Mutating a nanobody against a bacterial toxin

The nanobody covers a patch of the toxin made of a short strand near the N-terminus and two helical stretches. The patch offers aromatic and aliphatic side chains, bordered by several acidic ones.

Target toxin: MASYKLSSAAESDLKRIWFRGLDEFGETQADAYYYRFIERFEQLAEQPYIAPAVDDIRQGYRRAVCGVDNIYYRIHGDSIKIMRVLGRQDAQLNL

Starting nanobody: QVQLVESGGGLVQAGGSLRLSCAASRSIFGIKAMGWYRQAPGKQRELVADITRRGRTNYADSVKGRFTIARDNAKNTAYLQMNSLKPEDTAVYYCNAKIVTANNDELWGQGTQVTVSS

Co-folded model of the target and the binder:
Amino acid sequence: MASYKLSSAAESDLKRIWFRGLDEFGETQADAYYYRFIERFEQLAEQPYIAPAVDDIRQGYRRAVCGVDNIYYRIHGDSIKIMRVLGRQDAQLNL
Amino acid sequence: QVQLVESGGGLVQAGGSLRLSCAASRSIFGIKAMGWYRQAPGKQRELVADITRRGRTNYADSVKGRFTIARDNAKNTAYLQMNSLKPEDTAVYYCNAKIVTANNDELWGQGTQVTVSS
């Protein structure tokens, strides 16, 4: 099974995104959006090099889009580590 | 708190079938994989089958072709169809859910006994 892990920061990012979605759109939409990330993480673990490298933002990171957010991850051997999940405008402020 | 609720175990004759179910509480954040492990007396717990949210499956060699895992994401439920059961399949079967957290947290069911008589 292709695998992925989350950093503590990425876990916090997902919680923030879920709670914002709950507040703005309700539980059903917040859950649906959250599970898009889970499925996207699985895809990235299966094909780690499909998303472009963004060494100019942070050395060793790759960036994939999910909805209105970007997933920042690193490749570690046969797995990936999800480092951050940030809005597209927030990378410079939070990386 | 998240709870896994198992059903479907029991006593069955060799060659028979059983279907195990495992339902996770509806408020769970981030179940990435669900699966079944088993443990016979005096043996280590072993993976039987697991399944990702997108439906990618993995089976122990000893059950391939006889067992089928499936998942209903809307219900947070996993199913294990066990066909052509053998006495060697006798064990306590545990549902497992892997959660998307930094610590790779897991949830475990209480286990259900499957006994295959000859």

Nothing here has been measured: every structure and every outcome is a computed prediction. Residues are numbered sequentially along each chain, not by an antibody scheme. Each mutant is made from and compared with the best design so far, called the baseline.

1. D50F replaces the binder's Asp50, a CDR2 residue that only grazes the target's Met1. Engineered into the baseline, the mutation is predicted to loosen binding. The mutant has no reliable binding pose, and so faint an original contact does little to explain the loss.

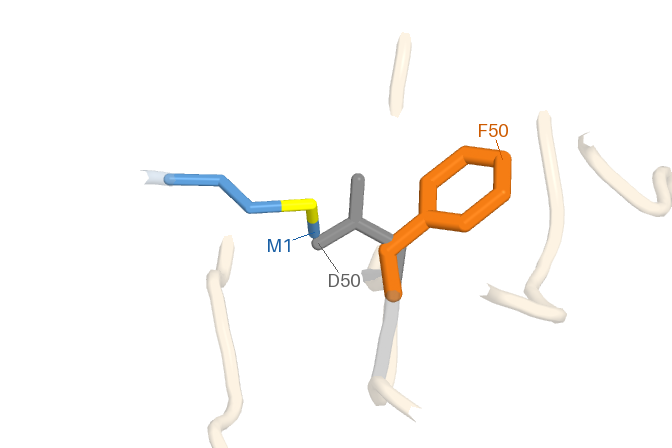
D50F, overlaid on the baseline's pose near Met1, shows the old side chain in gray, the new one in orange and the target in blue. Here and below, any dashes link polar atoms that lie close in one sampled model; the discussion ignores those that don't recur across predictions.

2. K32Y changes Lys32 in CDR1, which lies against the target's Tyr4 and hydrogen-bonds to its backbone. Here's what it does to this binder: it lowers predicted affinity. No trustworthy pose emerges. A rigid ring probably cannot reach the strand's backbone the way a flexible lysine does.

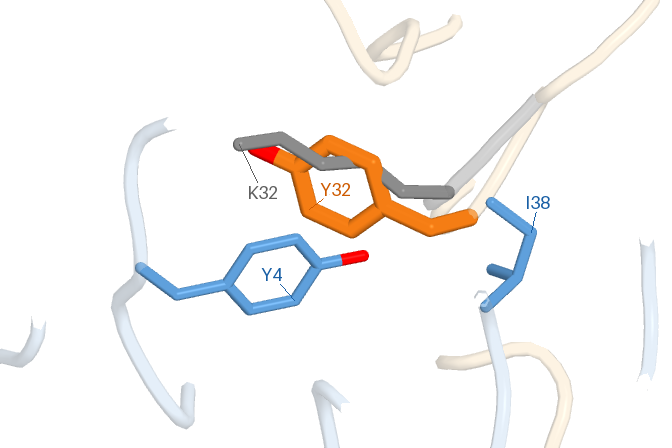
K32Y is shown with the target's Tyr4 and Ile38.

3. K32Q puts a neutral amide in place of the same lysine, the partner of the target's Tyr4. With this mutation, the complex is expected to form less readily, and its geometry is uncertain. Glutamine and tyrosine can both donate hydrogen bonds, so the two results suggest that lysine's charge or its particular reach matters.

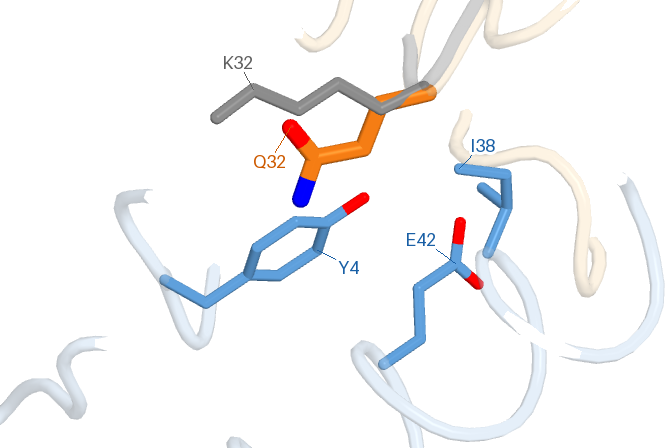
K32Q is overlaid on the baseline's pose with the target's Tyr4, Ile38 and Glu42.

4. R53I alters Arg53 in CDR2, which packs against the target's Tyr35, Ile38 and Glu39, forms a salt bridge with Glu39, and hydrogen-bonds to Glu42 through its backbone. The mutant is flagged as probably looser than the baseline. It cannot be placed with confidence. Short, branched isoleucine likely gives up both the reach along the helix and the charge pairing.

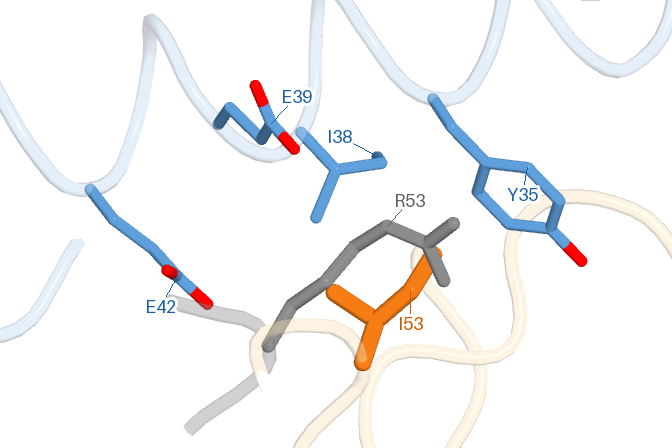
R53I is shown with the target's Tyr35, Ile38, Glu39 and Glu42.

5. R53M swaps that arginine, with its helix packing and its salt bridge to the target's Glu39, for a flexible, uncharged chain. The calculation suggests poorer binding, again without a dependable pose. Methionine mimics arginine's hydrocarbon stem better than isoleucine does, which points to the charged tip as what both mutants lack.

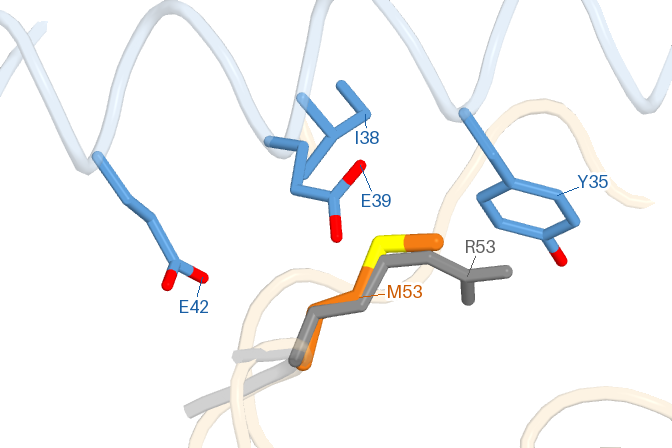
R53M is shown with the target's Tyr35, Ile38, Glu39 and Glu42.

6. R54A trims Arg54 in CDR2. This arginine rests on the target's Glu39, Glu42 and Gln43, makes a backbone hydrogen bond to Glu42, and forms a salt bridge with Glu46. When binding is modelled, the mutation hurts it, and the pose is left unsettled. Alanine removes packing and charge together, so this mutant alone cannot say which matters.

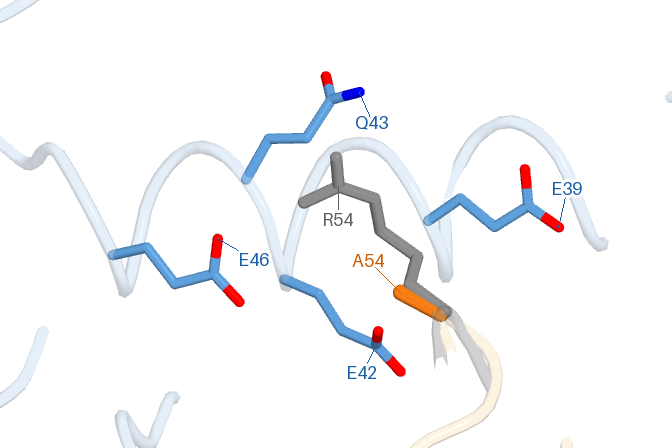
R54A is overlaid on the baseline's pose with the target's Glu39, Glu42, Gln43 and Glu46.

7. F29Y adds a hydroxyl to Phe29 in CDR1, whose ring sits against the target's Trp18 and Tyr34. Introduced into the baseline, it weakens predicted binding. No convincing arrangement of the complex is found. The site may have little room for a longer, more polar side chain.

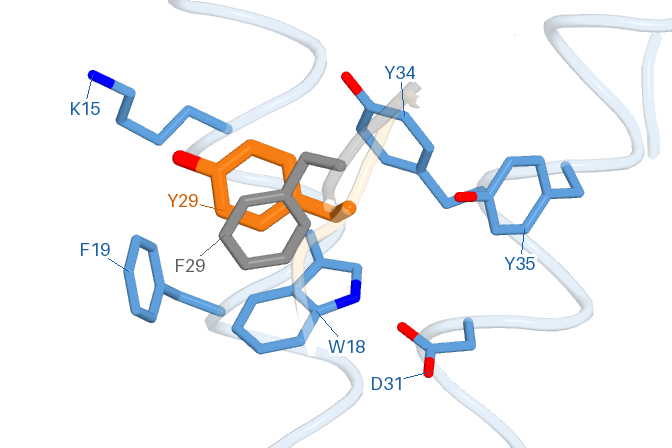
F29Y is shown among target residues including Trp18, Asp31, Tyr34 and Tyr35.

8. T101N changes Thr101 in CDR3, which leans on the target's Glu11. Here's the predicted effect: affinity falls. The mutant's placement is unreliable. Threonine's branched shape may help the packing or the loop's conformation, though the contacts do not settle this.

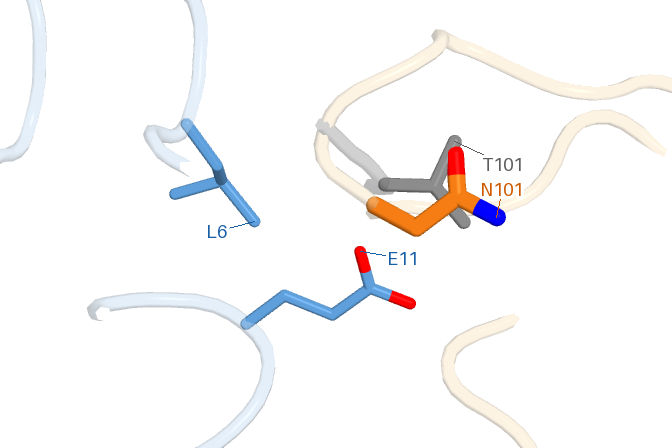
T101N is shown with the target's Leu6 and Glu11.

9. F29L exchanges the binder's ring beside the target's Trp18 and Tyr34 for an aliphatic side chain. With this mutation, the complex is expected to form more readily. Leu29 keeps both contacts and also touches Asp31 and Tyr35, while the binder's Arg53 loses its contact with Ile38. Given the tyrosine result, a compact nonpolar group seems to settle better among these aromatics. F29L joins the baseline.

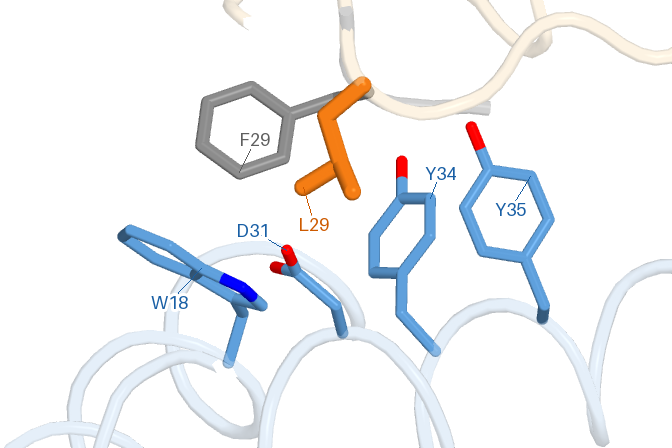
F29L is shown with the target's Trp18, Asp31, Tyr34 and Tyr35.

10. A102L enlarges Ala102 in CDR3, which sits against the target's Ser8 and hydrogen-bonds to Glu11 through its backbone. The prediction flags it as probably far looser than the baseline. It yields no credible pose. Leucine's bulk may push the loop off the helix and break that close backbone contact.

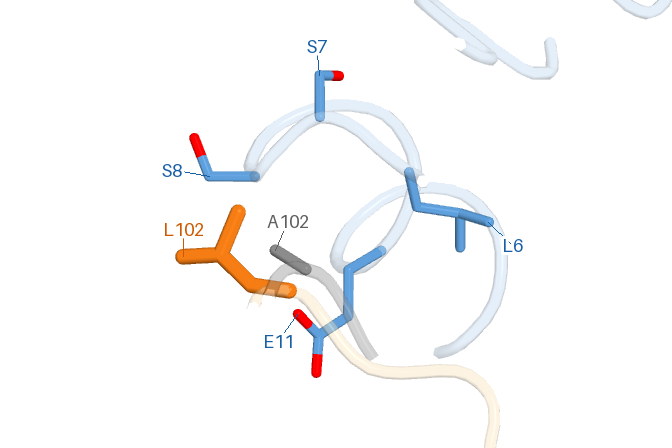
A102L is shown with the target's Leu6, Ser7, Ser8 and Glu11.

11. V100A shrinks Val100 in CDR3, which packs against the target's Leu6 and Ile38. Modelling suggests much better binding. Ala100 only brushes Tyr4, Leu6, Tyr34 and Ile38. Elsewhere, the binder's Ile28 gains a backbone hydrogen bond to the target's Tyr35, and Arg53 loses its own to Glu42. Valine may have been propping the surfaces apart, with alanine letting the binder reseat. V100A is carried forward alongside F29L.

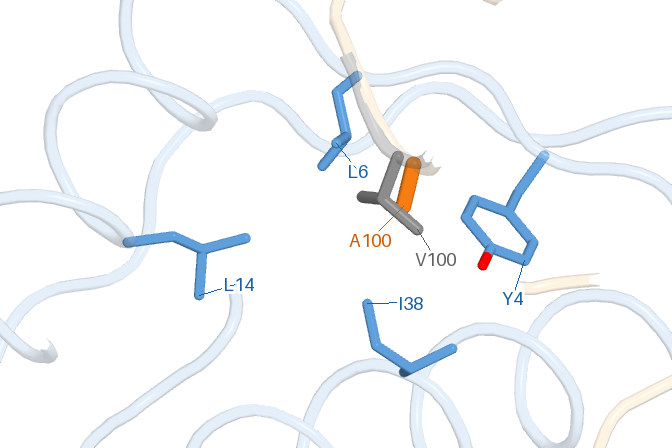
V100A is shown with the target's Tyr4, Leu6, Leu14 and Ile38.

12. R54Y puts an aromatic ring where the binder's Arg54 lies across the target's Glu39, Glu42 and Gln43 and pairs with Glu46. In the computed comparison, it hurts binding badly. The complex has no well-defined pose. Alanine may have been too small to cover this spot, whereas tyrosine is perhaps too broad and stiff to fit it.

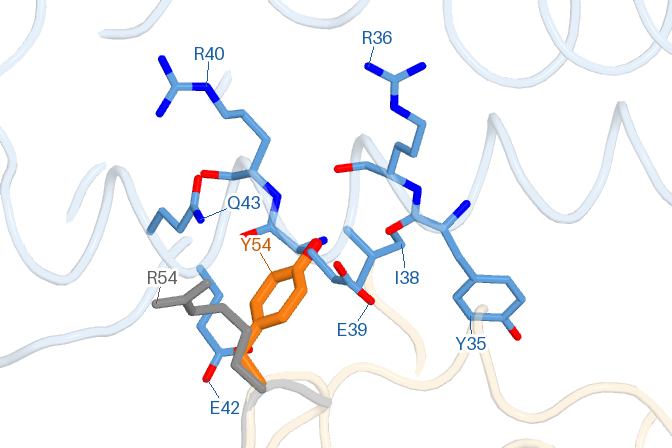
R54Y is overlaid on the baseline's pose among target residues including Glu39, Glu42 and Gln43.

13. G30S gives a side chain to Gly30 in CDR1, whose backbone hydrogen-bonds to the target's Tyr35. Built into the baseline, it is predicted to loosen binding greatly. Ser30 touches Tyr34, but both it and the binder's Ile28 lose their hydrogen bonds to Tyr35. In CDR2, Arg53 regains its contacts with Ile38 and Glu42, while Thr52 stops packing against Glu42. Glycine probably allows a close approach or backbone shape that serine cannot match.

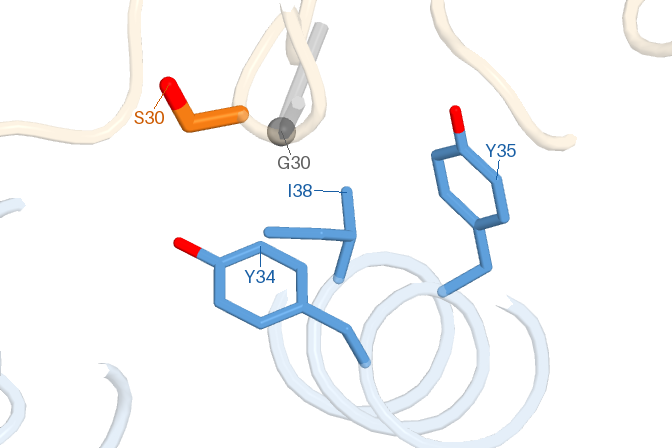
G30S is shown with the target's Tyr34, Tyr35 and Ile38.

14. T52S removes a methyl group from Thr52 in CDR2, which both touches and hydrogen-bonds to the target's Glu42. Here's what that does: predicted affinity stays about the same. Ser52 keeps the hydrogen bond without the packing, suggesting that the hydroxyl is the useful part. The baseline retains threonine.

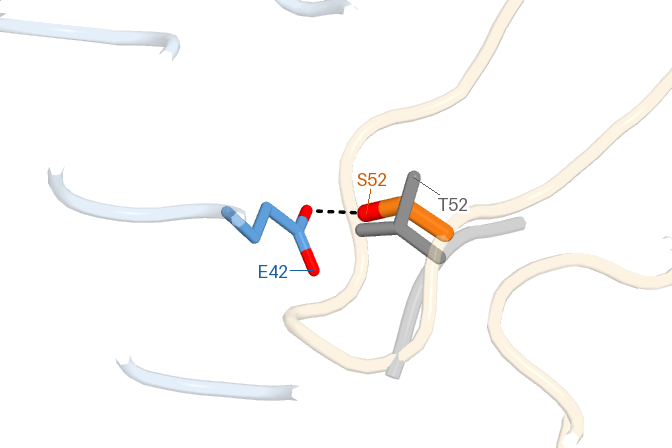
T52S is shown with the target's Glu42.

15. R54L places a branched nonpolar side chain at the binder's Arg54, which covers the target's Glu39, Glu42 and Gln43 and forms a salt bridge with Glu46. The resulting complex is expected to form more readily. Leu54 keeps the packing and the backbone hydrogen bond to Glu42, giving up only the salt bridge. Taken with alanine and tyrosine, this suggests that fit against the hydrocarbon stems of these polar residues matters more than charge. R54L enters the baseline.

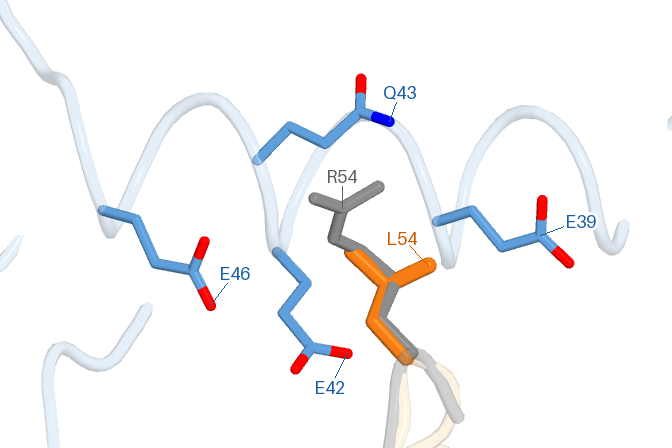
R54L is shown with the target's Glu39, Glu42, Gln43 and Glu46.

16. L29H brings a polar ring to the binder's Leu29, which nestles against the target's Trp18, Asp31, Tyr34 and Tyr35. It is flagged as probably looser than the baseline. His29 still touches Trp18 and makes a hydrogen bond to Asp31, but it loses both tyrosines. That bond apparently does not repay the lost packing, and leucine stays.

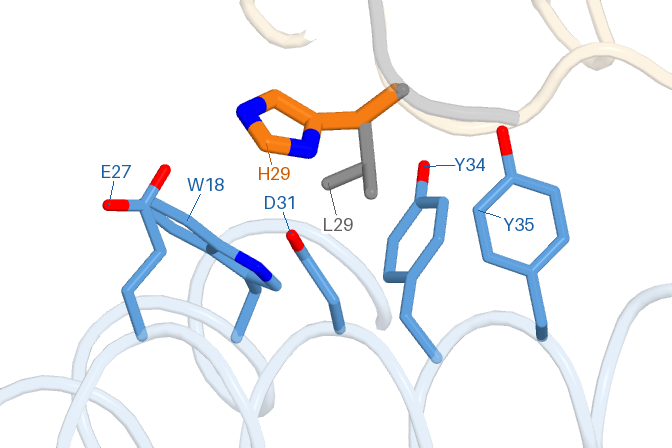
L29H is shown among target residues including Trp18, Asp31, Tyr34 and Tyr35.

The best design overall carries F29L, V100A and R54L. It is predicted to bind far better than the starting nanobody, and its interface is modelled with confidence.

Final nanobody: QVQLVESGGGLVQAGGSLRLSCAASRSILGIKAMGWYRQAPGKQRELVADITRLGRTNYADSVKGRFTIARDNAKNTAYLQMNSLKPEDTAVYYCNAKIATANNDELWGQGTQVTVSS

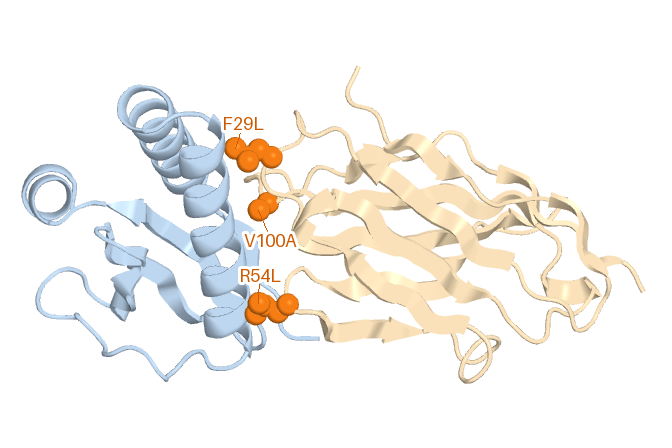
The final complex has the target in pale blue, the binder in pale orange and the side chains that differ from the start as orange spheres.

So what does this toxin want from a binder? In CDR1, the predictions favor compact, nonpolar leucine at position 29, set against the target's Trp18, Tyr34 and Tyr35. They favor glycine at 30, where the backbones of Gly30 and Ile31 hydrogen-bond to the target's Tyr35 in the final model. Lysine is preferred at 32, reaching the backbone of the target's Tyr4.

In CDR2, they favor a small hydroxyl side chain at 52 for the target's Glu42, arginine at 53 for Glu39, and leucine at 54 to lie across Glu39, Glu42 and Gln43. The target's Glu46 pairs with the binder's Arg56 in the final model, although no mutant tests that position. In CDR3, the preference is for small residues: alanine at 100 and 102, with threonine at 101 against the target's Glu11.

The predictions argue against rings at 29, 50 and 54, added bulk at 30, 100 and 102, alanine at 54, asparagine at 101, and uncharged replacements at 32 and 53. Acidic as this surface is, positive charge appears to pay only at particular positions, and elsewhere a close fit seems to count for more.